Minibinder substitutions against an Actinomycetes transposase

The target is a transposase from Actinomycetes, possibly a single domain of it, with this sequence: MLAGVDDYDGVAYANMVFGEIDWGEVGEHNPATRAARKGTTEQNVHTEWATEACQDPRRWVRSAESRSGMTVKVTGWSASAGFLVTVVLAPKARPPGERWWGATAWKAKAAENKRYREG

The site includes a helical stretch from target Glu25 to Lys38, a strand surface around Ala90, Trp101 and Ala103, and a loop carrying Arg67, Ser68 and Met70.

The starting design is a helical minibinder of 93 residues: SEALLARALRILRKYFGGDERVERRVEAIADRFADAGGSLPPPELPHSFGLESITDEELAAMDDDQLDDVAIDADLYVQMSAEAYREELERRR

In silico complex, binder last:
Amino acid sequence: MLAGVDDYDGVAYANMVFGEIDWGEVGEHNPATRAARKGTTEQNVHTEWATEACQDPRRWVRSAESRSGMTVKVTGWSASAGFLVTVVLAPKARPPGERWWGATAWKAKAAENKRYREG
Amino acid sequence: SEALLARALRILRKYFGGDERVERRVEAIADRFADAGGSLPPPELPHSFGLESITDEELAAMDDDQLDDVAIDADLYVQMSAEAYREELERRR
């Protein structure tokens, strides 16, 4: 398990740098098609908005708690979107450097918004 | 492994409604590998993301939400595998 409670492979979540995010076919398709796939109340998200959220100085970074144990979540503000975005990422290197794979993204859910505001 | 990559590609094919776009991209990388040396040993691939536990029957029965979850992992595995092949090819030049 790489994604622990306090760190990812020895790198504290607060110290992570998202310098470059590369998106795969699903990573681009999944966030942009949420309304069509999951219902019209879902907000579609562009990968550019996800990238902005990762650069937010106040972003909240933590384990994604995924079945793989290899991904993190970032919740941050996207100025282009005008709302908070949650992004799922996997690092390209071990331990994590500045290069990441973007896996998916969505408009931050109520609990994520609350935690971001309170943090 | 080759078997895990094939499974990941089948997941992505189902996710994209039978479209083979990702398979074709991976085939192009594999063809370059074969053209450059043919018998090079395969590169070390990333961890499986748990993909080895998904049977063909389970995949066929997945609804859209289940498929979304496994497609994310499959996409990561495919992208990391493709990158490993590209990096190994450059290393061996």
């Amino acid at each position: 398990m790489l994604a622990g409670v306090d760190d990812y492979d020895g790198v504290a979540y607060a110290n992570m740098v998202f310098g470059e995010i590369d998106w795969g076919e699903v990573g681009e398709h999944n966030p942009a098609t949420r309304a069509a796939r999951k219902g019209t109340t879902e907000q579609n998200v562009h990968t550019e908005w996800a990238t902005e959220a990762c650069q937010d100085p106040r972003r909240w970074v933590r384990s994604a708690e995924s079945r793989s144990g290899m991904t993190v979540k970032v919740t941050g503000w996207s100025a282009s979107a005008g709302f908070l975005v949650t992004v799922v990422l996997a690092p390209k290197a071990r331990p994590p450097g500045e290069r990441w794979w973007g896996a998916t993204a969505w408009k931050a859910k109520a609990a994520e918004n609350k935690r971001y505001r309170e943090g | 492994s080759e078997a895990l990559l094939a499974r990941a590609l089948r997941i992505l094919r189902k996710y994209f409604g039978g479209d083979e776009r990702v398979e074709r991209r991976v085939e192009a990388i594999a063809d370059r590998f074969a053209d450059a040396g043919g018998s090079l040993p395969p590169p070390e691939l990333p961890h499986s993301f748990g993909l080895e536990s998904i049977t063909d029957e389970e995949l066929a029965a997945m609804d859209d939400d289940q498929l979304d979850d496994v497609a994310i992992d499959a996409d990561l595995y495919v992208q990391m595998s493709a990158e490993a092949y590209r990096e190994e090819l450059e290393r061996r030049r």

All structures and binding effects here are predictions from modelled interfaces, not measurements. Each mutant is built on and compared with the parent sequence, meaning the best design up to that point. Substitutions are always in the binder.

1. Y15H+R25I. Binder Tyr15 in helix 1 rests against target Val26 and His29, and Arg25 in helix 2 forms a salt bridge with target Glu25. The pair is predicted to be beneficial and is carried forward. The binder shifts: His15 only grazes target Asn30 and Arg37, Ile25 lies against target Glu25, Leu12 reaches target Val26, and Phe16 meets target Asn30 and Arg37. The new seating may matter more than either side chain.

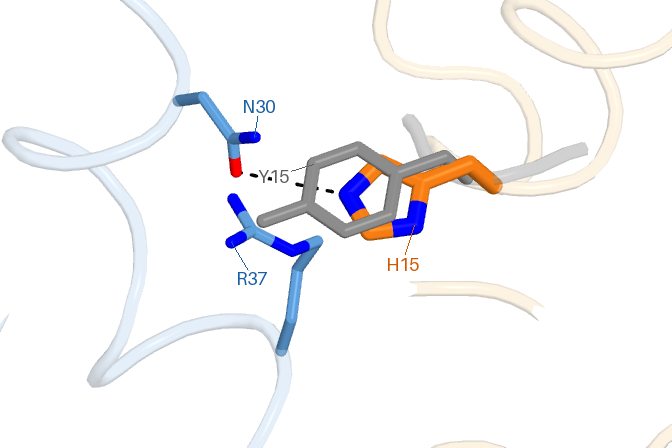
Y15H near target Asn30 and Arg37, with the old binder laid onto the new pose, the old side chain gray, the new one orange and target residues blue. Dashes in these pictures mark polar contacts in a single prediction; the text follows the consensus of the predictions, so the two can differ.

2. D68E+D75T+M80Q. In helix 4, Asp68 pairs with target Lys38, Asp75 lies against target Val26, and Met80 brushes target Trp101. This mutant is a better predicted binder and becomes the parent sequence. Glu68 bridges both target Arg34 and Lys38, Thr75 adds a hydrogen bond to target Asn30, and Gln80 remains a light contact. Glutamate's longer reach and the removal of a charge beside a nonpolar valine could both contribute.

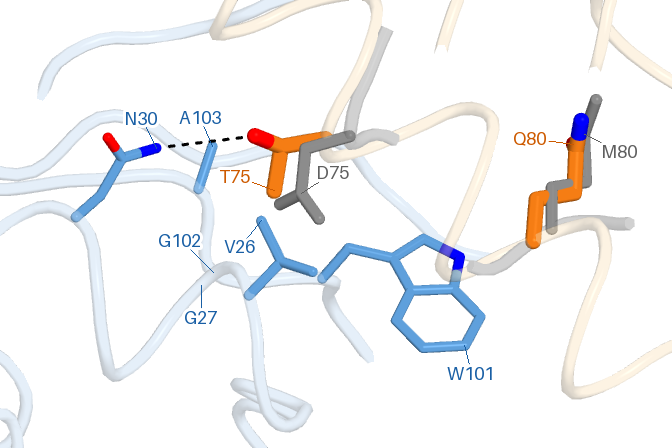
D75T+M80Q with target Val26, Asn30 and Trp101.

3. I25Y+D69Y. Ile25 contacts target Glu25, while Asp69 in helix 4 touches target Ser66 and hydrogen-bonds to the backbone of target Arg67. The predicted effect is deleterious. Tyr25 adds contact with target Val26, but Tyr69 finds no stable partner. Losing the bond to the loop may outweigh the extra packing.

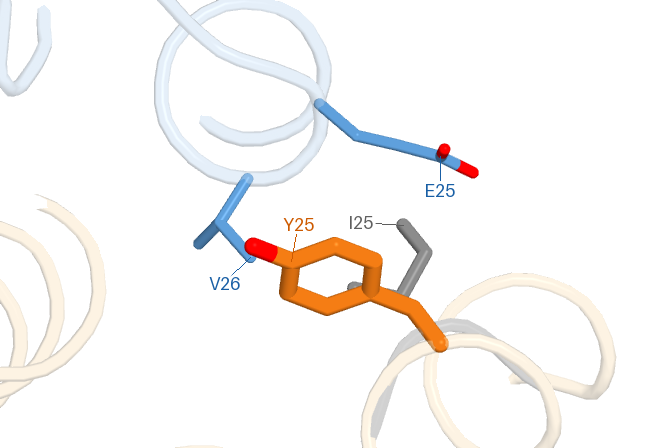
I25Y beside target Glu25 and Val26.

4. R21E+V22A+S39R. In helix 2, Arg21 and Val22 both touch target His29, and Ser39 has no consistent contact. Predicted to be beneficial, all three substitutions enter the parent sequence. Glu21 and Ala22 still meet target His29, now joined by binder Ile25, while Arg39 stays free and Thr75 loses its hydrogen bond. A smaller residue at 22 may let the helix settle around the histidine, although its effect is not isolated.

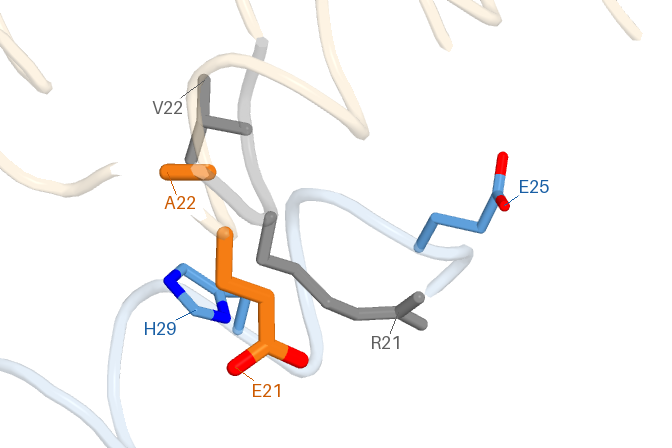
R21E+V22A with target Glu25 and His29.

5. D73N+T75R. In helix 4, Asp73 hydrogen-bonds to target Ser68 and Thr75 sits against target Val26. The result is a much poorer predicted binder. Asn73 loses the bond. Arg75 spreads across target Val26, Gly27, Asn30 and Ala103, while binder Leu12 loses its packing and His15 its hydrogen bonds. The long arginine may gain its contacts by displacing helix 1.

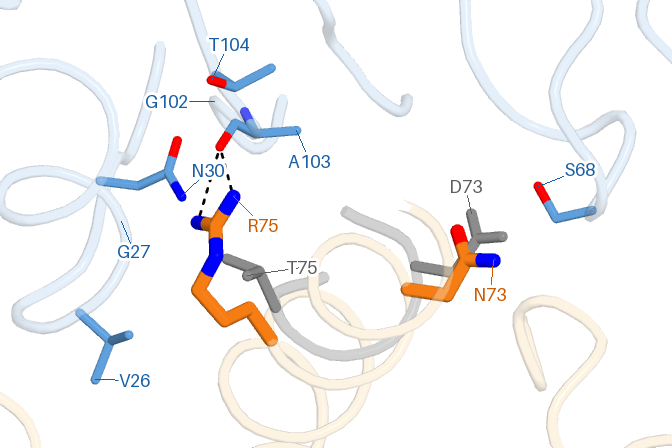
D73N+T75R among target Val26, Asn30, Ser68 and Ala103.

6. D19H+Q80L. Loop residue Asp19 hydrogen-bonds to target His29, and Gln80 leans on target Trp101. Together the substitutions are predicted to be deleterious. His19 moves to target Ala36 and Arg37, Leu80 scarcely reaches the tryptophan, and binder Leu12 and Phe16 leave target Val26. A looser hold on the target's helical stretch is a plausible cause.

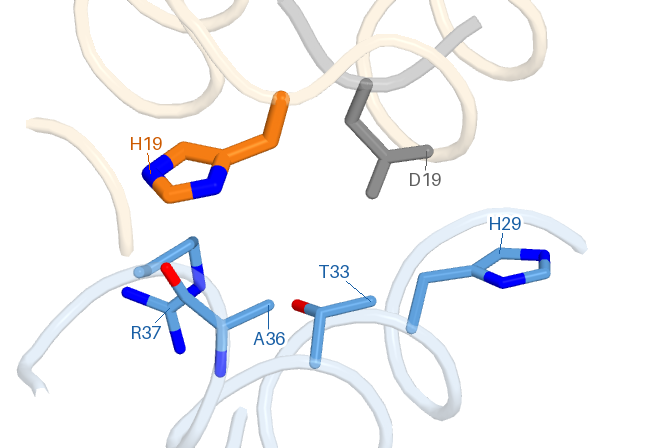
D19H with target His29, Ala36 and Arg37.

7. G50H+D69E+Q79N. Loop residue Gly50 grazes target Ser68, and Asp69 bonds to the target Arg67 backbone. Gln79 in helix 4 lies on target Trp101 and hydrogen-bonds to the backbone of target Asp22, Trp23 and Gly102. This mutant is a poorer predicted binder. His50 gains packing against the serine, Glu69 loses the loop bond, and Asn79 bonds to the backbone of target Trp23, Glu25 and Val26. Since 69 and 79 keep their functional groups, side-chain length may matter at either.

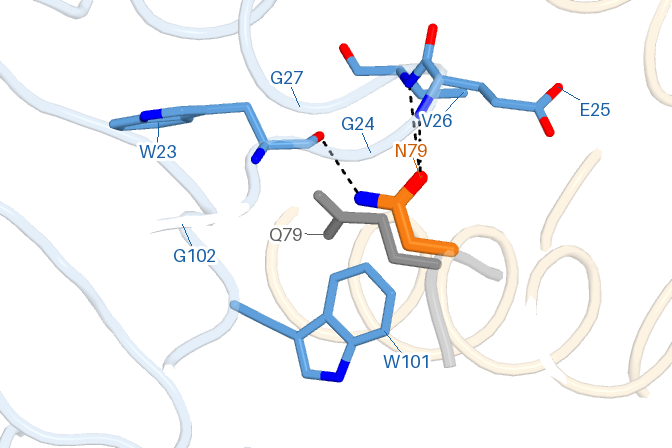
Q79N with target Trp23, Glu25, Val26 and Trp101.

8. E21P+D69H+T75A. Glu21 touches target His29, Asp69 holds the target Arg67 backbone, and Thr75 contacts target Val26. The combination is predicted to be deleterious. Ala75 keeps its contact, but Pro21 hardly meets its partner, His69 disengages, and binder His15 loses target Arg37. The missing loop bond could be responsible, as could proline's effect on helix 2.

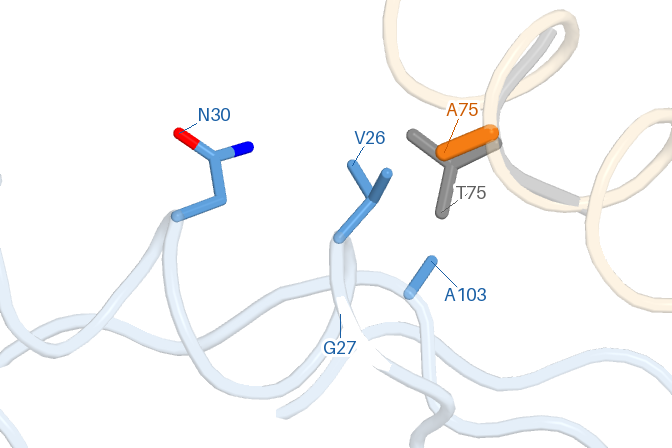
T75A near target Val26, Gly27, Asn30 and Ala103.

9. I29K+R32Q. In helix 2, binder Ile29 lightly touches target Glu25 and Val26, and Arg32 forms a salt bridge with that glutamate. The prediction is neutral, so the parent sequence stays. Lys29 takes over the salt bridge as Gln32 lets go, which may amount to an even exchange.

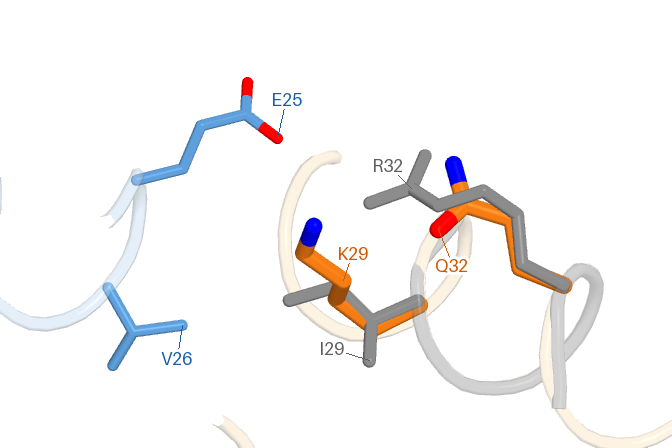
I29K+R32Q beside target Glu25 and Val26.

10. A22N+G50L+Q79V. Binder Ala22 rests on target His29, Gly50 skims target Ser68, and Gln79 bonds to the backbone beside target Trp101. This set is predicted to be strongly deleterious. Asn22 gains a hydrogen bond to the histidine and Leu50 packs against target Arg67 and Ser68. Val79 still touches the tryptophan, but its side chain cannot hydrogen-bond, a loss the added contacts apparently fail to offset.

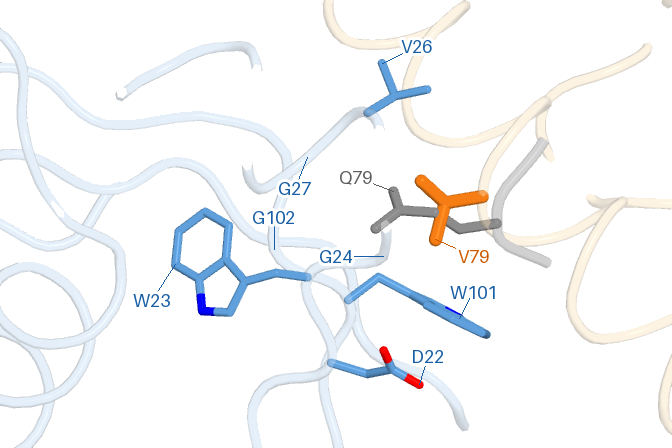
Q79V with target Asp22, Trp23, Trp101 and Gly102.

11. R32E+I54V+E83D. Arg32 pairs with target Glu25, and loop residue Ile54 touches target Arg67. Glu83 in helix 4 bridges target Lys92 and Arg99 and lies on target Trp101, close to the like charge of target Asp22. The mutant is predicted to be neutral and is not kept. Glu32 disengages and Val54 makes only slight contact, suggesting that both original contacts are dispensable. Asp83 retains the lysine bridge and hydrogen-bonds to the tryptophan, so a shorter acid seems adequate.

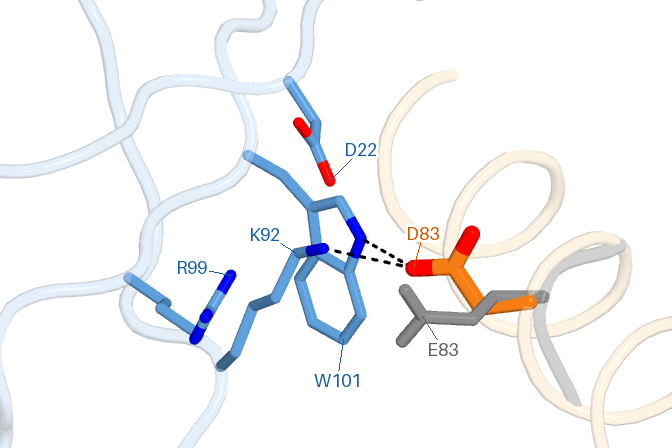
E83D among target Asp22, Lys92, Arg99 and Trp101.

12. D69Y+L76M+Q79Y. Asp69 and Gln79 both bond to target backbone, and Leu76, between them in helix 4, sits on target Ala90, Trp101 and Ala103. A far poorer predicted binder results. Met76 keeps the same partners, Tyr69 trades target Arg67 for Lys73, and Tyr79 bonds to the backbone of target Trp23 and Gly27. Binder Leu12 loses target Val26. The two large rings probably cannot reproduce the original polar geometry.

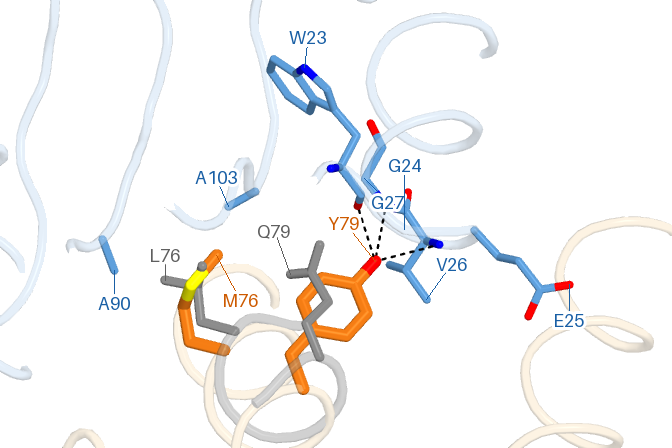
L76M+Q79Y with target Trp23, Gly27, Ala90 and Ala103.

13. D19E+I72V+Q80E. Asp19 bonds to target His29, Ile72 in helix 4 contacts target Val88 and Thr104, and Gln80 touches target Trp101. With a neutral predicted effect, the parent sequence is unchanged. Glu19 moves to target Thr33, Val72 keeps only the threonine, and Glu80 adds a salt bridge to target Arg94. Binder Gln79 exchanges its bonds to target Trp23 and Gly102 for one to Gly27. Gains and losses may cancel.

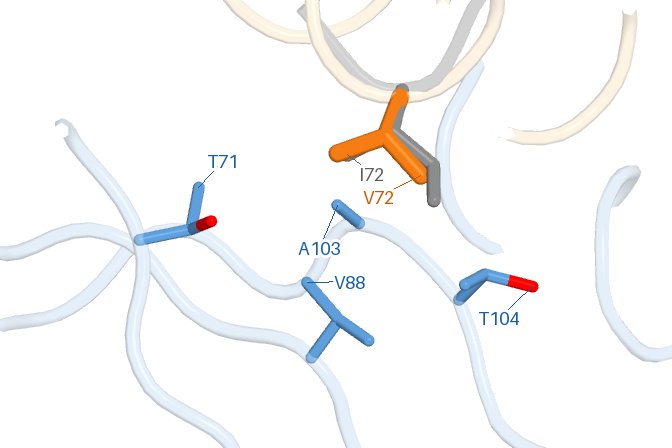
I72V near target Thr71, Val88, Ala103 and Thr104.

14. A22V+R32H+E68D. Binder Ala22 meets target His29, Arg32 pairs with target Glu25, and Glu68 bridges target Arg34 and Lys38. The mutant is a poorer predicted binder. Val22 still touches the histidine, but binder Asp19 and Glu21 lose it. His32 has no stable partner, and Asp68 pairs with target Arg37 and Lys38. Because other mutants tolerate losing Arg32, the reversions at 22 and 68 are the likelier causes.

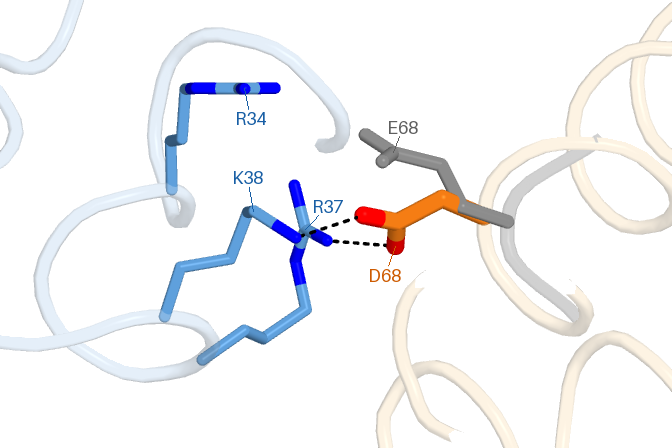
E68D with target Arg34, Arg37 and Lys38.

15. E21Y+L76F+Q79W. Glu21 contacts target His29, Leu76 covers target Ala90, Trp101 and Ala103, and Gln79 bonds to the neighbouring target backbone. The predicted effect is strongly deleterious. Tyr21 keeps its partner, and Phe76 and Trp79 touch more of the target, but the backbone bonds from 79 disappear and binder Leu12 leaves target Val26. The added bulk may prevent helix 4 from seating closely.

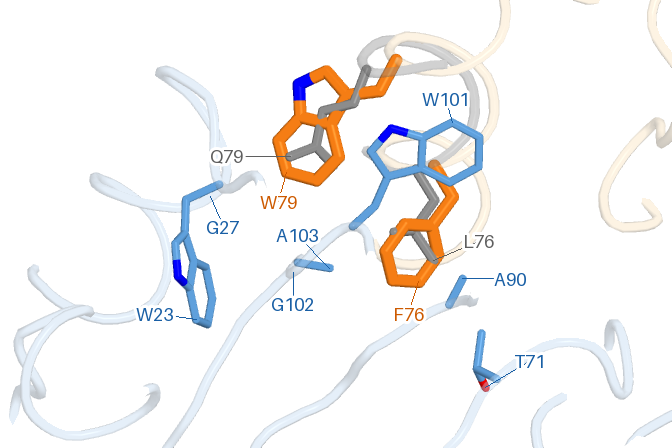
L76F+Q79W among target Trp23, Thr71, Ala90 and Trp101.

16. E21L+E83P. Glu21 lies against target His29, while Glu83 engages target Lys92, Arg99 and Trp101. This pair is predicted to be deleterious. Leu21 preserves its contact, whereas Pro83 makes no lasting one. A new bridge from binder Glu44 to target Arg99 apparently does not compensate, and proline may also distort helix 4.

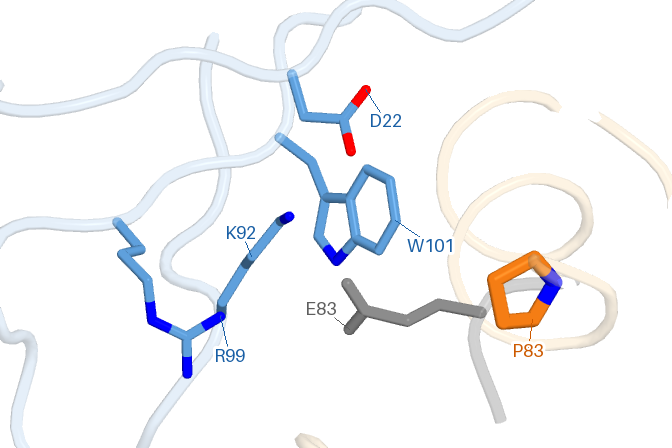
E83P with target Asp22, Lys92, Arg99 and Trp101.

17. L12M+Q79R. Leu12 in helix 1 touches target Val26, and Gln79 makes its backbone bonds beside target Trp101. The substitutions give a poorer predicted binder. Met12 keeps the valine contact. Arg79 stays on the tryptophan and pairs with target Asp22, but the backbone bonds are gone, and binder His15 loses target Asn30 and Arg37. A salt bridge seems an inadequate replacement for these bonds.

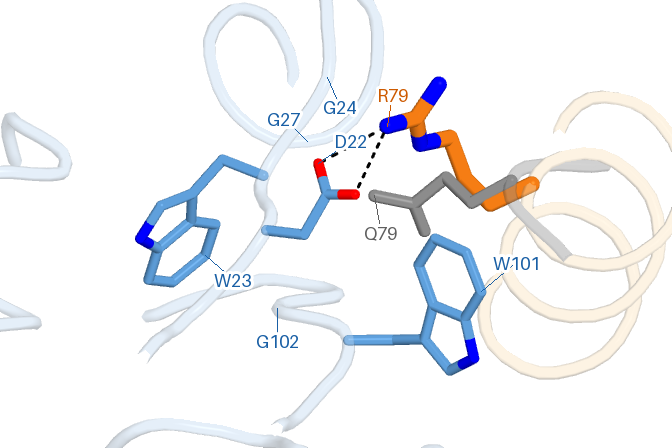
Q79R near target Asp22, Trp23, Trp101 and Gly102.

18. Q79F+E83F. Gln79 and Glu83 both touch target Trp101, the first also bonding to target backbone and the second to target Lys92 and Arg99. The change is predicted to be deleterious. Both phenylalanines reach the tryptophan, and Phe79 also touches target Asp22, Trp23 and Gly24. The lost polar interactions probably outweigh this packing and the relief of charge repulsion at 83.

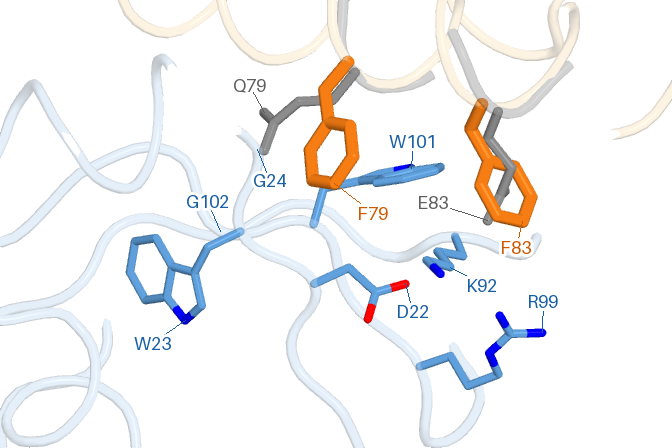
Q79F+E83F with target Asp22, Lys92, Arg99 and Trp101.

19. A22Y+Q79F. Binder Ala22 sits against target His29, and Gln79 bonds to the backbone of target Asp22, Trp23 and Gly102. This mutant is a poorer predicted binder. Tyr22 and Phe79 both contact target Val26, which binder Leu12 and Phe16 lose, and the backbone bonds vanish. The rings may crowd helix 1 away from its patch.

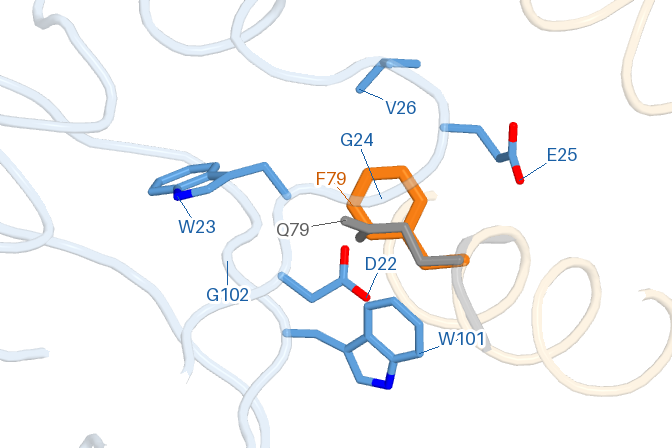
Q79F beside target Trp23, Gly24, Val26 and Trp101.

The best design is mutant 4, which carries Y15H+R21E+V22A+R25I+S39R+D68E+D75T+M80Q. It is a far better predicted binder than the starting design, and its interface is modelled with confidence. Its sequence is: SEALLARALRILRKHFGGDEEAERIVEAIADRFADAGGRLPPPELPHSFGLESITDEELAAMDDDQLEDVAIDATLYVQQSAEAYREELERRR

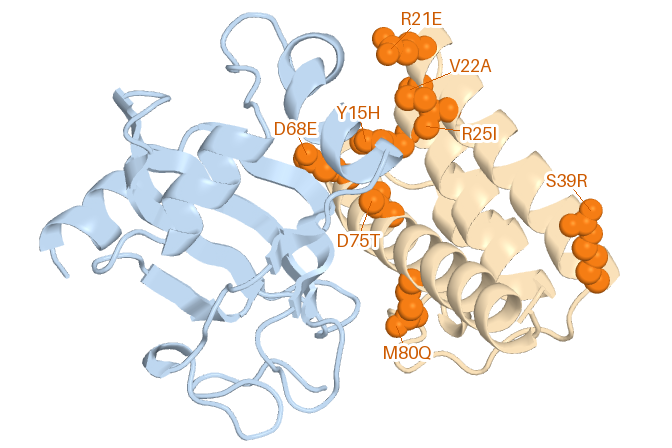
The final complex, with the target pale blue, the binder pale orange and side chains that differ from the start as orange spheres.

The predictions favor a binder whose helix 4 combines moderate nonpolar side chains with well-placed polar ones. Ile72 and Leu76 cover the target's strands, and a small, uncharged Thr75 meets target Val26. Asp69 and Gln79 bond to target backbone, and Asp73 to target Ser68. Every mutant replacing one of these three is a poorer predicted binder, although none changes it alone. Acids suit the basic patches at either end: glutamate at 68 for target Arg34 and Lys38, and glutamate or aspartate at 83 for target Lys92.

On the target's helical stretch, the models favor binder Leu12 and Phe16 against target Val26, His15 beside target Asn30 and Arg37, and Asp19 with a small Ala22 at target His29. Binder positions 32 and 54 appear more forgiving. The predictions argue against bulky residues at 22, 75 and 79, against removing the acid at 83, and against trading hydrogen bonds to the target's backbone for more nonpolar contact.